# Changing an antibody Fv against a Planctomycetia thioredoxin

The binder, an antibody Fv, covered a strand near the C-terminus of thioredoxin from Planctomycetia, along with neighbouring loops and parts of the helices on either side. All structures and binding changes described here were computed, and none was measured in the laboratory.

Target sequence: MTRGPGTCPASLPRSASVESVPLSSSPANTQPTEADSGPALVYADDSNFDEVVLQAKGPVLVDFYADWCGPCQQLAPVLERVSQDLTEGRIVKVNVDQNPQLAARYNIQALPTLLVFVDGQVVQKAMGMQSEQEIRSLLQ

Starting design: VH: EVQLQQSGPELVKPGASVKISCKASGYTFTDHAMNWVKQSHGKNLEWIGLITTNKGSTRYNQKFKGKATLTVDKSSRTAYMELLSLTSEDSAVYYCARLGSVGSAMAVWGAGTTVTVSS VL: DIQMTQTTSSLSASLGDRVTISCRASQDISNELHWYQQKPDGTVNLLIFYADELQSGVPSRFSGSGSGTDYSLTISNLEQEDIATYFCQQNFFFPWTFGGGTKLEIK

The two are predicted to dock like this:
Amino acid sequence: MTRGPGTCPASLPRSASVESVPLSSSPANTQPTEADSGPALVYADDSNFDEVVLQAKGPVLVDFYADWCGPCQQLAPVLERVSQDLTEGRIVKVNVDQNPQLAARYNIQALPTLLVFVDGQVVQKAMGMQSEQEIRSLLQ
Amino acid sequence: EVQLQQSGPELVKPGASVKISCKASGYTFTDHAMNWVKQSHGKNLEWIGLITTNKGSTRYNQKFKGKATLTVDKSSRTAYMELLSLTSEDSAVYYCARLGSVGSAMAVWGAGTTVTVSS
Amino acid sequence: DIQMTQTTSSLSASLGDRVTISCRASQDISNELHWYQQKPDGTVNLLIFYADELQSGVPSRFSGSGSGTDYSLTISNLEQEDIATYFCQQNFFFPWTFGGGTKLEIK
């Protein structure tokens, strides 16, 4: 086990060959800007991070993840479930492989890492798998 | 040289209020939230809450809601804590503390402000 | 609330000794555990964050370890300036909470 329950290193160790190619998991990653997607869960990259995280009203929980990270995959449905009934705040997901500059900016060293932003300032951090109750507590 | 300079000691009567200050220097004040911590009897530390320094949003320890009010003044780079309806149980040293790296720990502390509630 | 317990309230040791201070959380805190040093004059310094990461400027004789609910701060080669009270703190869930402190004296 790595440090903390259910974490991966922030980048895949470049040791020997991994014989299997990670399955690409998000071919239909539509931007959640329309009324039929939950406005409480958004994907971010370098181009929209300021708008959806730093300038957002209310608390923002940012999940830094990678597709090859098992605990990240386990966390995803929990985050989606929480997002469905948020009355305030937002959940934002950032893929660290696609956004290495954001991961470096926030010194992400383990996955998943959850950062809580309020008024564009980080006020709390949690690492590894989190229960639904723990995630709701971070957003309070 | 990041520094947090706190206001001096306060001697106050029960039932009064007090407002203590924490002036920041050596960094961009509006980039880091400010925390407040109570130390009772020179030993027990309790987190009071935090305030974002750009817009003043607060999170409080439930124990201190109604007791403490956190504010900031960006133009003077100063955070404030007001304690209301003082009792002898509010006698303590109060620290301001800024988070260091991204959301990790309280890396910079003020020297503390002693509040003594006495008749 | 998550309770943080430092069962040893005071310790006495000699210069050059290796000292270990323990901290236990009432639940798994995923290494969201920090160590602070409070000098006798009240000055508070961060020593270790995330259980085992050394804060910049802190001497390498300080180290942290542990996981889950059990964490330790180790001071090797004890020096006179290490006279202080040491607190652990979790920031896994609000409210953030501190251990009761371990006072270290050099005999």
């Amino acid at each position: 086990m790595t440090r903390g329950p259910g974490t991966c290193p922030a980048s895949l160790p470049r040791s020997a060959s991994v014989e299997s190619v990670p399955l690409s998991s998000s071919p239909a990653n539509t931007q959640p800007t329309e009324a039929d997607s939950g406005p409480a869960l958004v994907y971010a990259d370098d181009s929209n991070f300021d708008e959806v995280v730093l300038q957002a009203k209310g608390p923002v929980l940012v999940d830094f993840y990678a597709d090859w990270c098992g605990p990240c995959q386990q966390l995803a449905p929990v985050l989606e479930r929480v997002s469905q009934d948020l009355t305030e705040g937002r959940i934002v997901k950032v893929n660290v492989d696609q956004n290495p500059q954001l991961a470096a900016r926030y010194n992400i060293q383990a996955l998943p890492t959850l950062l809580v932003f309020v008024d564009g300032q980080v006020v709390q951090k949690a690492m590894g798998m989190q229960s639904e109750q723990e995630i709701r507590s971070l957003l309070q | 040289e990041v520094q947090l300079q706190q206001s001096g000691p306060e001697l106050v009567k029960p039932g009064a209020s007090v407002k203590i200050s924490c002036k920041a220097s050596g960094y961009t004040f509006t980039d880091h939230a400010m925390n407040w911590v109570k130390q009772s009897h020179g030993k027990n530390l309790e987190w009071i809450g935090l305030i974002t320094t750009n817009k003043g949003s607060t999170r409080y320890n439930q124990k201190f809601k109604g007791k403490a009010t956190l504010t900031v003044d960006k133009s003077s780079r100063t955070a404030y804590m007001e304690l209301l309806s003082l009792t002898s149980e509010d006698s303590a040293v109060y620290y301001c503390a800024r988070l260091g790296s991204v959301g990790s720990a309280m890396a910079v502390w003020g020297a503390g402000t002693t509040v003594t509630v006495s008749s | 609330d998550i309770q943080m317990t430092q069962t040893t309230s005071s310790l006495s040791a000699s210069l050059g000794d290796r000292v270990t201070i323990s901290c236990r959380a009432s639940q798994d805190i995923s290494n969201e555990l920090h160590w602070y040093q409070q000098k006798p004059d009240g000055t508070v310094n961060l020593l270790i964050f995330y259980a085992d990461e050394l804060q910049s400027g802190v001497p390498s004789r300080f180290s942290g370890s542990g996981s889950g609910t059990d964490y330790s701060l180790t001071i090797s080669n004890l020096e006179q300036e290490d006279i202080a009270t040491y607190f652990c703190q979790q920031n896994f869930f609000f409210p953030w909470t501190f251990g009761g402190g371990t006072k270290l004296e050099i005999k």

Numbering is sequential along each chain. Binder residues are labelled heavy or light, and all others belong to the target. At each step, a script made changes to the incumbent, the best design so far, and the variant was compared with it.

## Step 1: heavy T30S + heavy H32N

In CDR-H1, heavy T30 made a backbone hydrogen bond to target Q121, which heavy H32 only grazed. The variant was predicted to bind better and became the incumbent. Serine kept the bond and asparagine remained marginal, while heavy N54 lost a hydrogen bond to Q121. These contacts did not explain the gain.

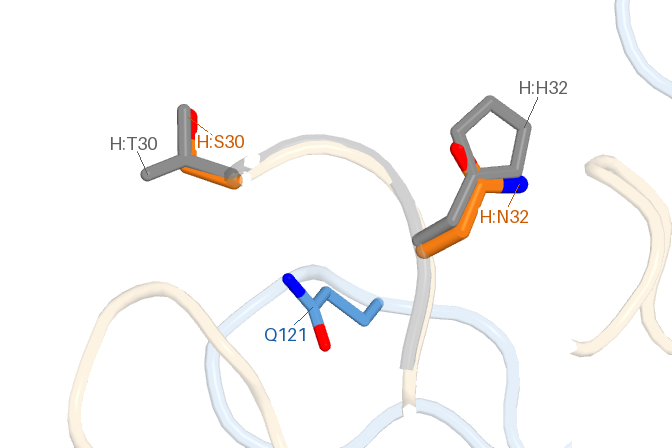
Heavy T30S + heavy H32N beside target Q121, with old side chains gray, new ones orange and target residues blue. Each close-up shows one of several predicted models, with close polar atoms joined by dashes; the text counts only contacts that most of the models share.

## Step 2: heavy L50M + light Y50F

Heavy L50 rested against target V123, and light Y50 against K125 and M127. The changes probably left the binder holding the target about as tightly in the model, and were not kept. Methionine and phenylalanine reproduced those contacts, suggesting that similar nonpolar bulk sufficed at both sites.

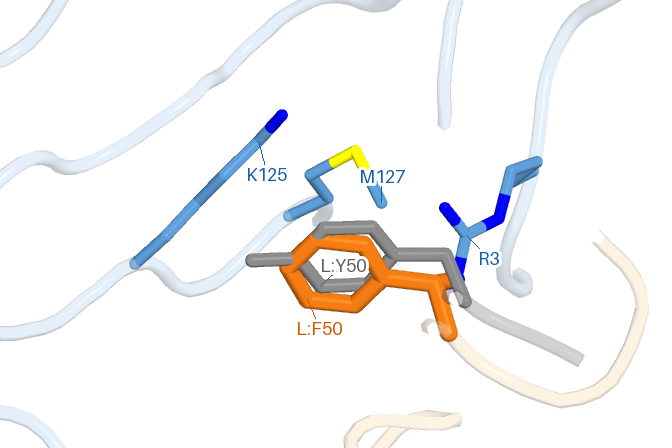
Light Y50F with target R3, K125 and M127.

## Step 3: heavy K55F + heavy R59N + light F94L

Heavy K55 lay against target D119, heavy R59 hydrogen-bonded to the backbone of L138 and Q140, and light F94 touched Q124. With these changes, predicted affinity fell steeply. No reliable pose emerged, so new contacts could not be read. Removing positive charge near D119 and the target's C-terminus may have contributed, but no single change could be blamed.

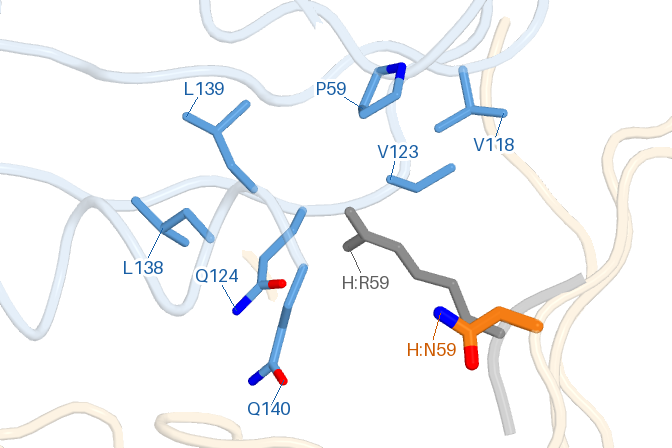
Heavy R59N with target residues including Q124, L138 and Q140.

## Step 4: heavy R59S

This change alone replaced the CDR-H2 arginine that reached the backbone of target L138 and Q140. The variant was predicted to bind far worse and was dropped. Serine found no consistent partner, and light F94 lost contact with Q124. The site seemed to need a long hydrogen-bond donor, perhaps also a positive charge.

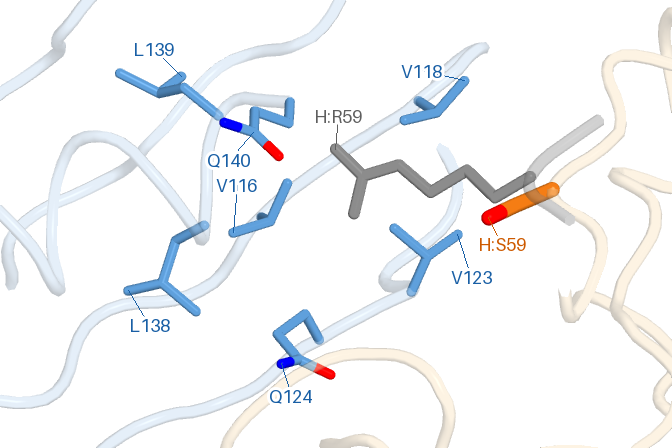
Heavy R59S with target residues including V123, L138 and Q140.

## Step 5: heavy R59F + light E53N

Heavy R59 bonded to the target's C-terminal backbone, and light E53 formed a salt bridge with R3. The pair left the binder with a much weaker predicted grip and was discarded. Phenylalanine settled against V118, while asparagine only brushed Q109. Nonpolar contact apparently could not replace the arginine's hydrogen bonds, although the lost salt bridge may also have mattered.

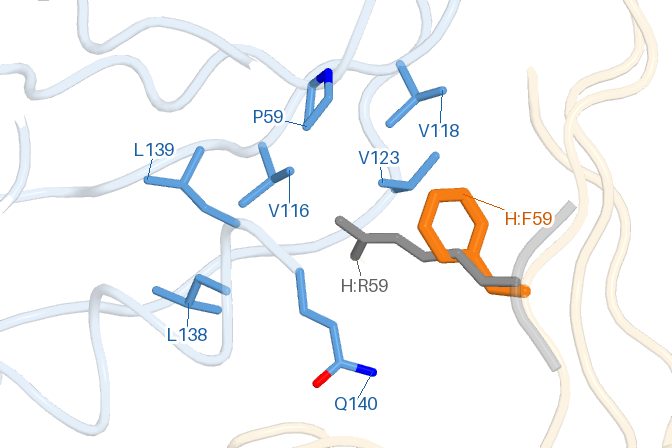
Heavy R59F with target residues including V118, L138 and Q140.

## Step 6: light E32Q

Light E32, in CDR-L1, hydrogen-bonded to the backbone of target M127. With glutamine there, predicted affinity climbed, and the change was carried forward. The new side chain only skimmed K125, A126 and M127, but light S30 gained a hydrogen bond to Q130 and light F92 reached L138. Shedding a negative charge may have let the light chain settle more easily beside the helix bearing E134.

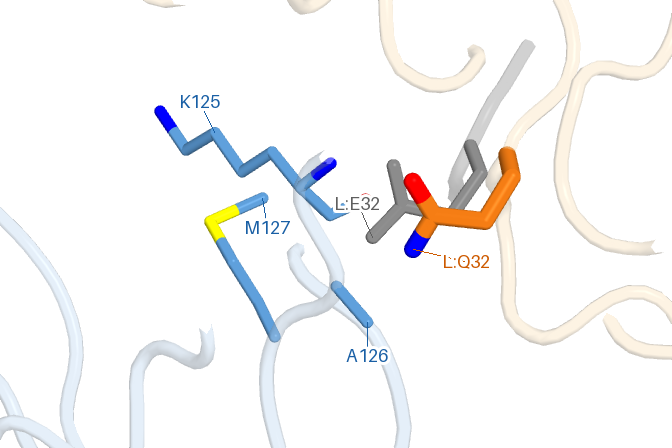
Light E32Q with target K125, A126 and M127.

## Step 7: light F92S

Light F92, in CDR-L3, made a backbone hydrogen bond to target Q124 and lay against A126, Q130, E134 and L138. The serine variant was predicted to bind better and became the incumbent. Light S92 and light S30 both hydrogen-bonded to E134, and light F93 reached Q133, while light E53 lost its salt bridge to R3. A small hydroxyl group probably suited the E134 carboxylate better than a bulky ring did.

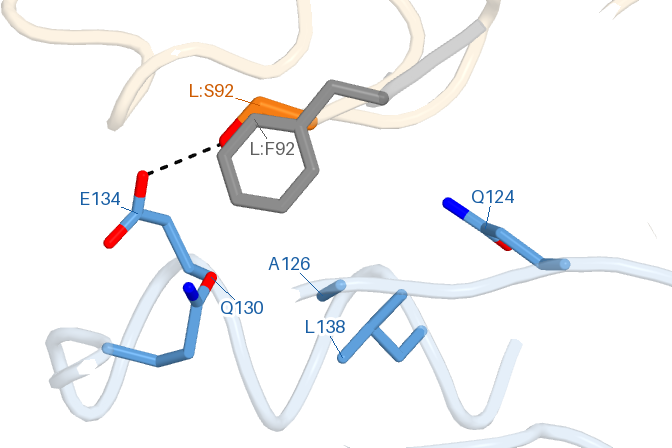
Light F92S with target Q124, A126, Q130, E134 and L138.

## Step 8: heavy L50V + heavy T53Y

Heavy L50 touched target V123, and heavy T53 hydrogen-bonded to Q121 through both backbone and side chain. The changes left the binder far less tightly bound in the model and were rejected. Valine made no lasting contact, and tyrosine kept only the backbone bond. Heavy L99 slid from V123 toward Q124 and K125, and heavy S30 and heavy A33 lost their bonds to Q121. Valine was probably too short, tyrosine too bulky, or both.

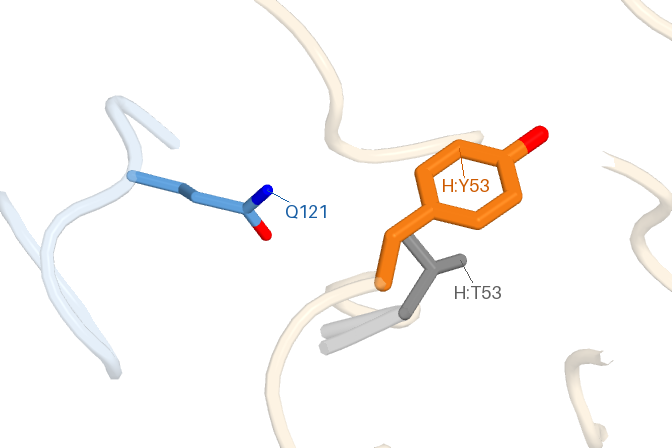
Heavy T53Y with target Q121.

## Step 9: light E53Y + light F93L + light F94D

Light E53 by now only grazed target M127. Light F93 lay against Q133 and E134, and light F94 touched Q140 and made a backbone hydrogen bond to S137. Predicted affinity rose, and all three changes entered the incumbent.

Tyrosine rested on M127, leucine kept the helix contacts, and aspartate kept the S137 bond. Heavy R59 switched from the C-terminal backbone to Q124, light Q32 bonded to the M127 backbone, and heavy V102 reached N107. A ring against methionine was a plausible benefit, but its contribution was not isolated.

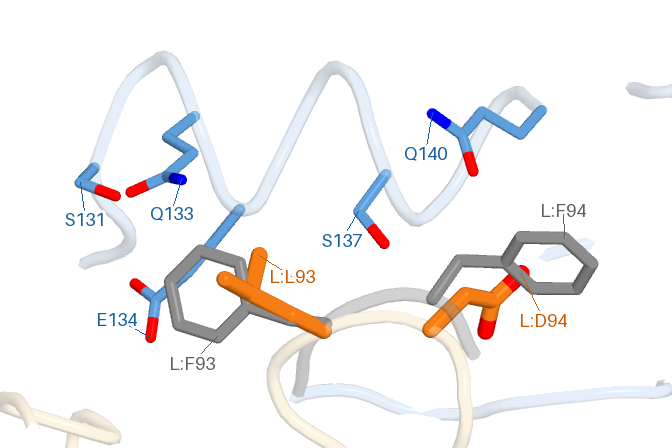
Light F93L + light F94D with target residues including Q133, E134, S137 and Q140.

## Step 10: heavy R59M + heavy L99Y + light Y53I

Heavy R59 hydrogen-bonded to target Q124, heavy L99 touched V123, and light Y53 covered M127. This variant was predicted to bind far worse and was dropped. Methionine and the new tyrosine both met V123, the latter also bonding to its backbone, while isoleucine made only glancing contact with R3 and M127. Losing the arginine was a likely cause, given step 4, though the other changes could have added to it.

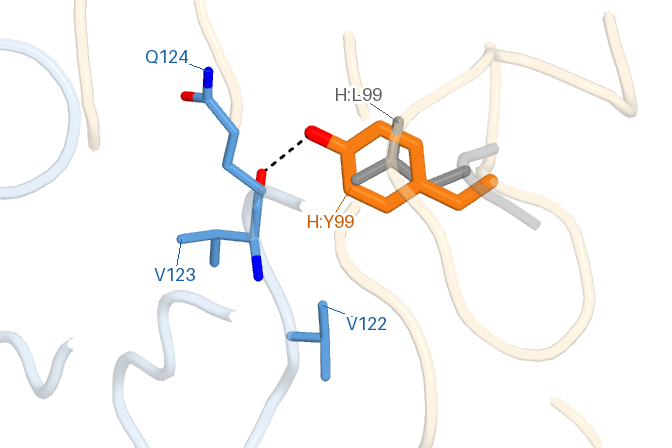
Heavy L99Y with target V122, V123 and Q124.

## Step 11: heavy S104R

Heavy S104, in CDR-H3, had only marginal contact with target K125. Arginine left the binder about as tightly bound in the model and was not kept. It merely brushed N107, which heavy V102 no longer touched. The position seemed too peripheral for the added charge to matter.

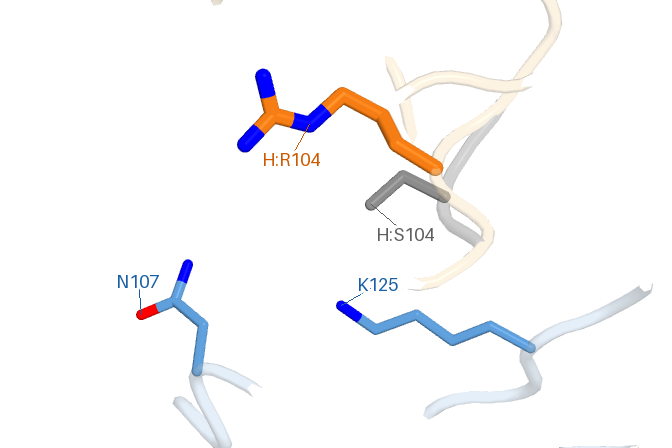
Heavy S104R with target N107 and K125.

## Step 12: heavy S30D

Heavy S30 made a backbone hydrogen bond to target Q121. With aspartate there, predicted affinity was preserved, and the incumbent stood. The new residue hardly touched Q121, and heavy A33 and heavy N54 also lost their bonds to it. These particular bonds therefore appeared dispensable.

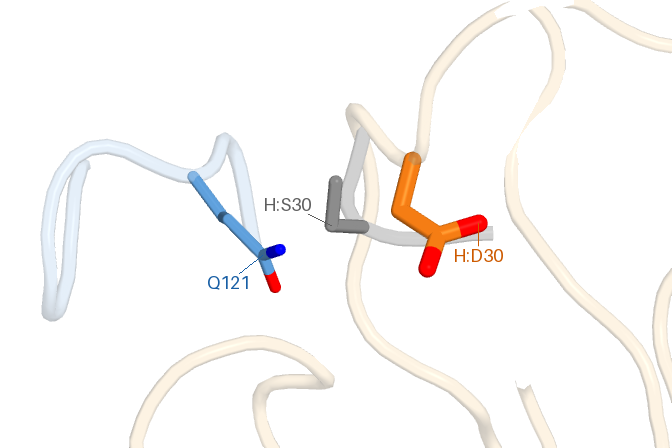
Heavy S30D with target Q121.

## Step 13: light N31D + light N91S + light S92R

Light N31 touched target P5, light N91 made a backbone hydrogen bond to Q124, and light S92 bonded to E134. The variant was predicted to bind worse and was rejected. Serine kept the Q124 bond, aspartate only grazed R3, and arginine formed a salt bridge with E134. The pose shifted, bringing CDR-L2 into bonds with R3 but breaking those from light S30 to E134 and light Q32 to M127. The arginine's bulk may have cost more than its charge gained, though it was not tested alone.

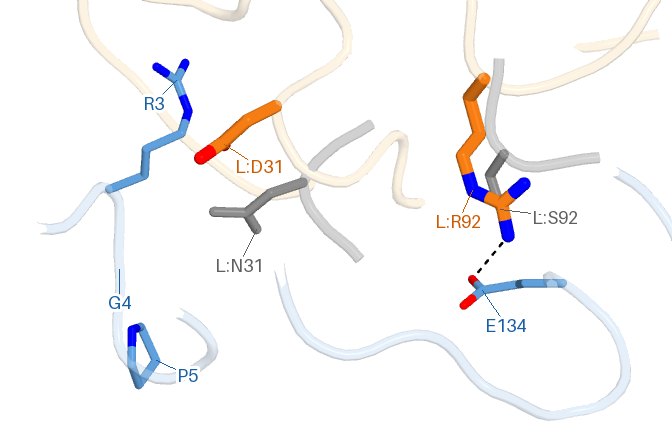
Light S92R + light N31D with target R3, G4, P5 and E134.

## Step 14: light N31D + light Y50I + light S92E

Light N31 touched target P5, and light S92 bonded to E134. Light Y50 lay along K125 and M127 and hydrogen-bonded to the K125 backbone. The changes left the binder with much weaker predicted binding and were discarded. Aspartate drew back from P5, isoleucine kept only the packing, and glutamate sat close to E134. Repulsion between the carboxylates was a likely contributor, alongside the lost hydrogen bonds.

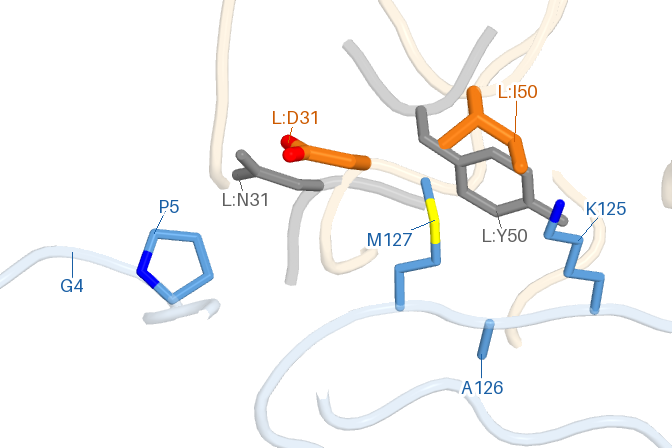
Light Y50I + light N31D with target residues including P5, K125 and M127.

## Step 15: light S30E

Light S30 hydrogen-bonded to target E134. With glutamate in its place, predicted affinity slipped, and the change was dropped. The new side chain lay against Q130 and E134, exchanging a hydrogen bond for a like-charge pair. This single change supported the inference that acids fit poorly right beside E134.

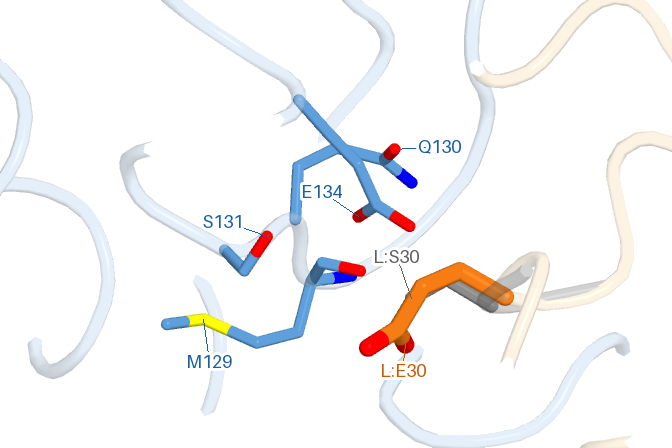
Light S30E with target M129, Q130, S131 and E134.

## Step 16: light Y53K + light L93K + light D94M

Light Y53 covered target M127, light L93 touched Q133 and E134, and light D94 made a backbone hydrogen bond to S137. The variant was predicted to bind about the same and was not adopted. In a shifted pose, light K53 bonded to Q109, light M94 met Q124, and light K93 only skimmed it. Heavy R59 returned from Q124 to the L138 backbone. The new contacts apparently offset those lost.

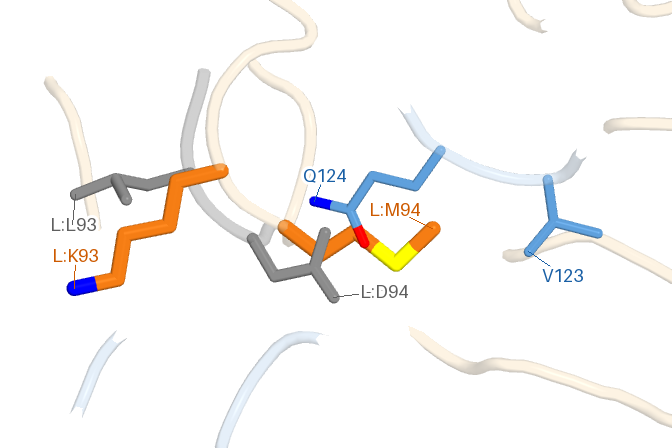
Light L93K + light D94M with target V123 and Q124, the old binder overlaid on the variant's pose.

## Step 17: heavy R59T + heavy V102I + light D94E

Heavy R59 bonded to target Q124, heavy V102 lay against Y106 and N107, and light D94 made a backbone bond to S137. The changes left the binder far weaker in predicted binding, and the incumbent stood. The complex could not be placed reliably enough to read contacts. Loss of the arginine was again the leading suspect, since the other two changes were conservative.

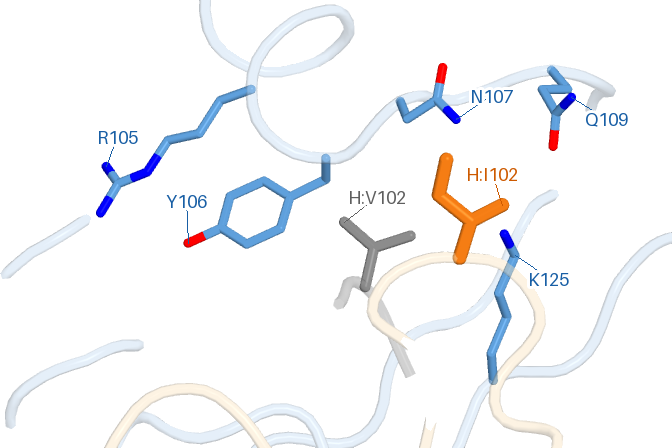
Heavy V102I with target residues including Y106 and N107, the variant overlaid on the incumbent's pose.

## The resulting design

The best design came from step 9 and carried heavy T30S + heavy H32N + light E32Q + light F92S + light E53Y + light F93L + light F94D. It was predicted to bind far better than the starting design, with a confidently modelled interface.

Final design: VH: EVQLQQSGPELVKPGASVKISCKASGYTFSDNAMNWVKQSHGKNLEWIGLITTNKGSTRYNQKFKGKATLTVDKSSRTAYMELLSLTSEDSAVYYCARLGSVGSAMAVWGAGTTVTVSS VL: DIQMTQTTSSLSASLGDRVTISCRASQDISNQLHWYQQKPDGTVNLLIFYADYLQSGVPSRFSGSGSGTDYSLTISNLEQEDIATYFCQQNSLDPWTFGGGTKLEIK

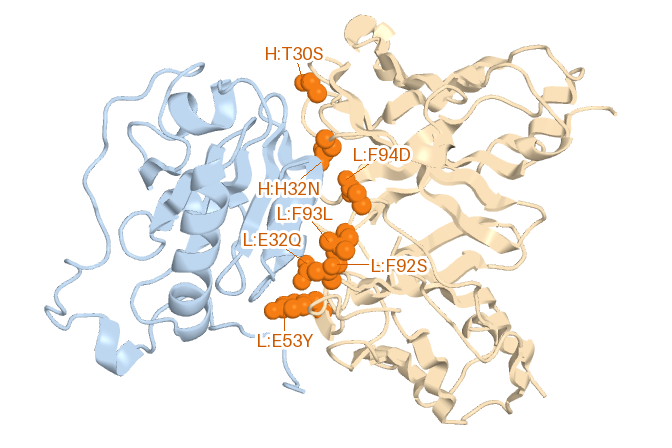
The whole final complex, with the target pale blue, the binder pale orange and side chains that differ from the start as orange spheres.

## What the target wanted from a binder

The predictions most consistently favored arginine at heavy 59, donating hydrogen bonds to target Q124 or the C-terminal backbone. Every variant lacking it was predicted to bind far worse, though only serine was tested alone.

Around target E134, they favored small, neutral hydrogen-bond donors, namely serine at light 30 and light 92, with glutamine preferred to glutamate at light 32. Acids directly beside E134 were disfavored, and a variant with a salt-bridging arginine at light 92 also fell short.

Along the strand, the favored design placed leucines at heavy 50 and heavy 99 against V123, and tyrosines at light 50 and light 53 against M127. Heavy T52, heavy T53, heavy N54 and heavy S57 supplied short polar side chains for D119 and Q121. Methionine at heavy 50 and phenylalanine at light 50 were tolerated together, whereas shortening heavy 50 while enlarging heavy 53 was strongly disfavored. Heavy 30, heavy 104 and, changed together, light 53, 93 and 94 accepted quite different side chains with little predicted effect.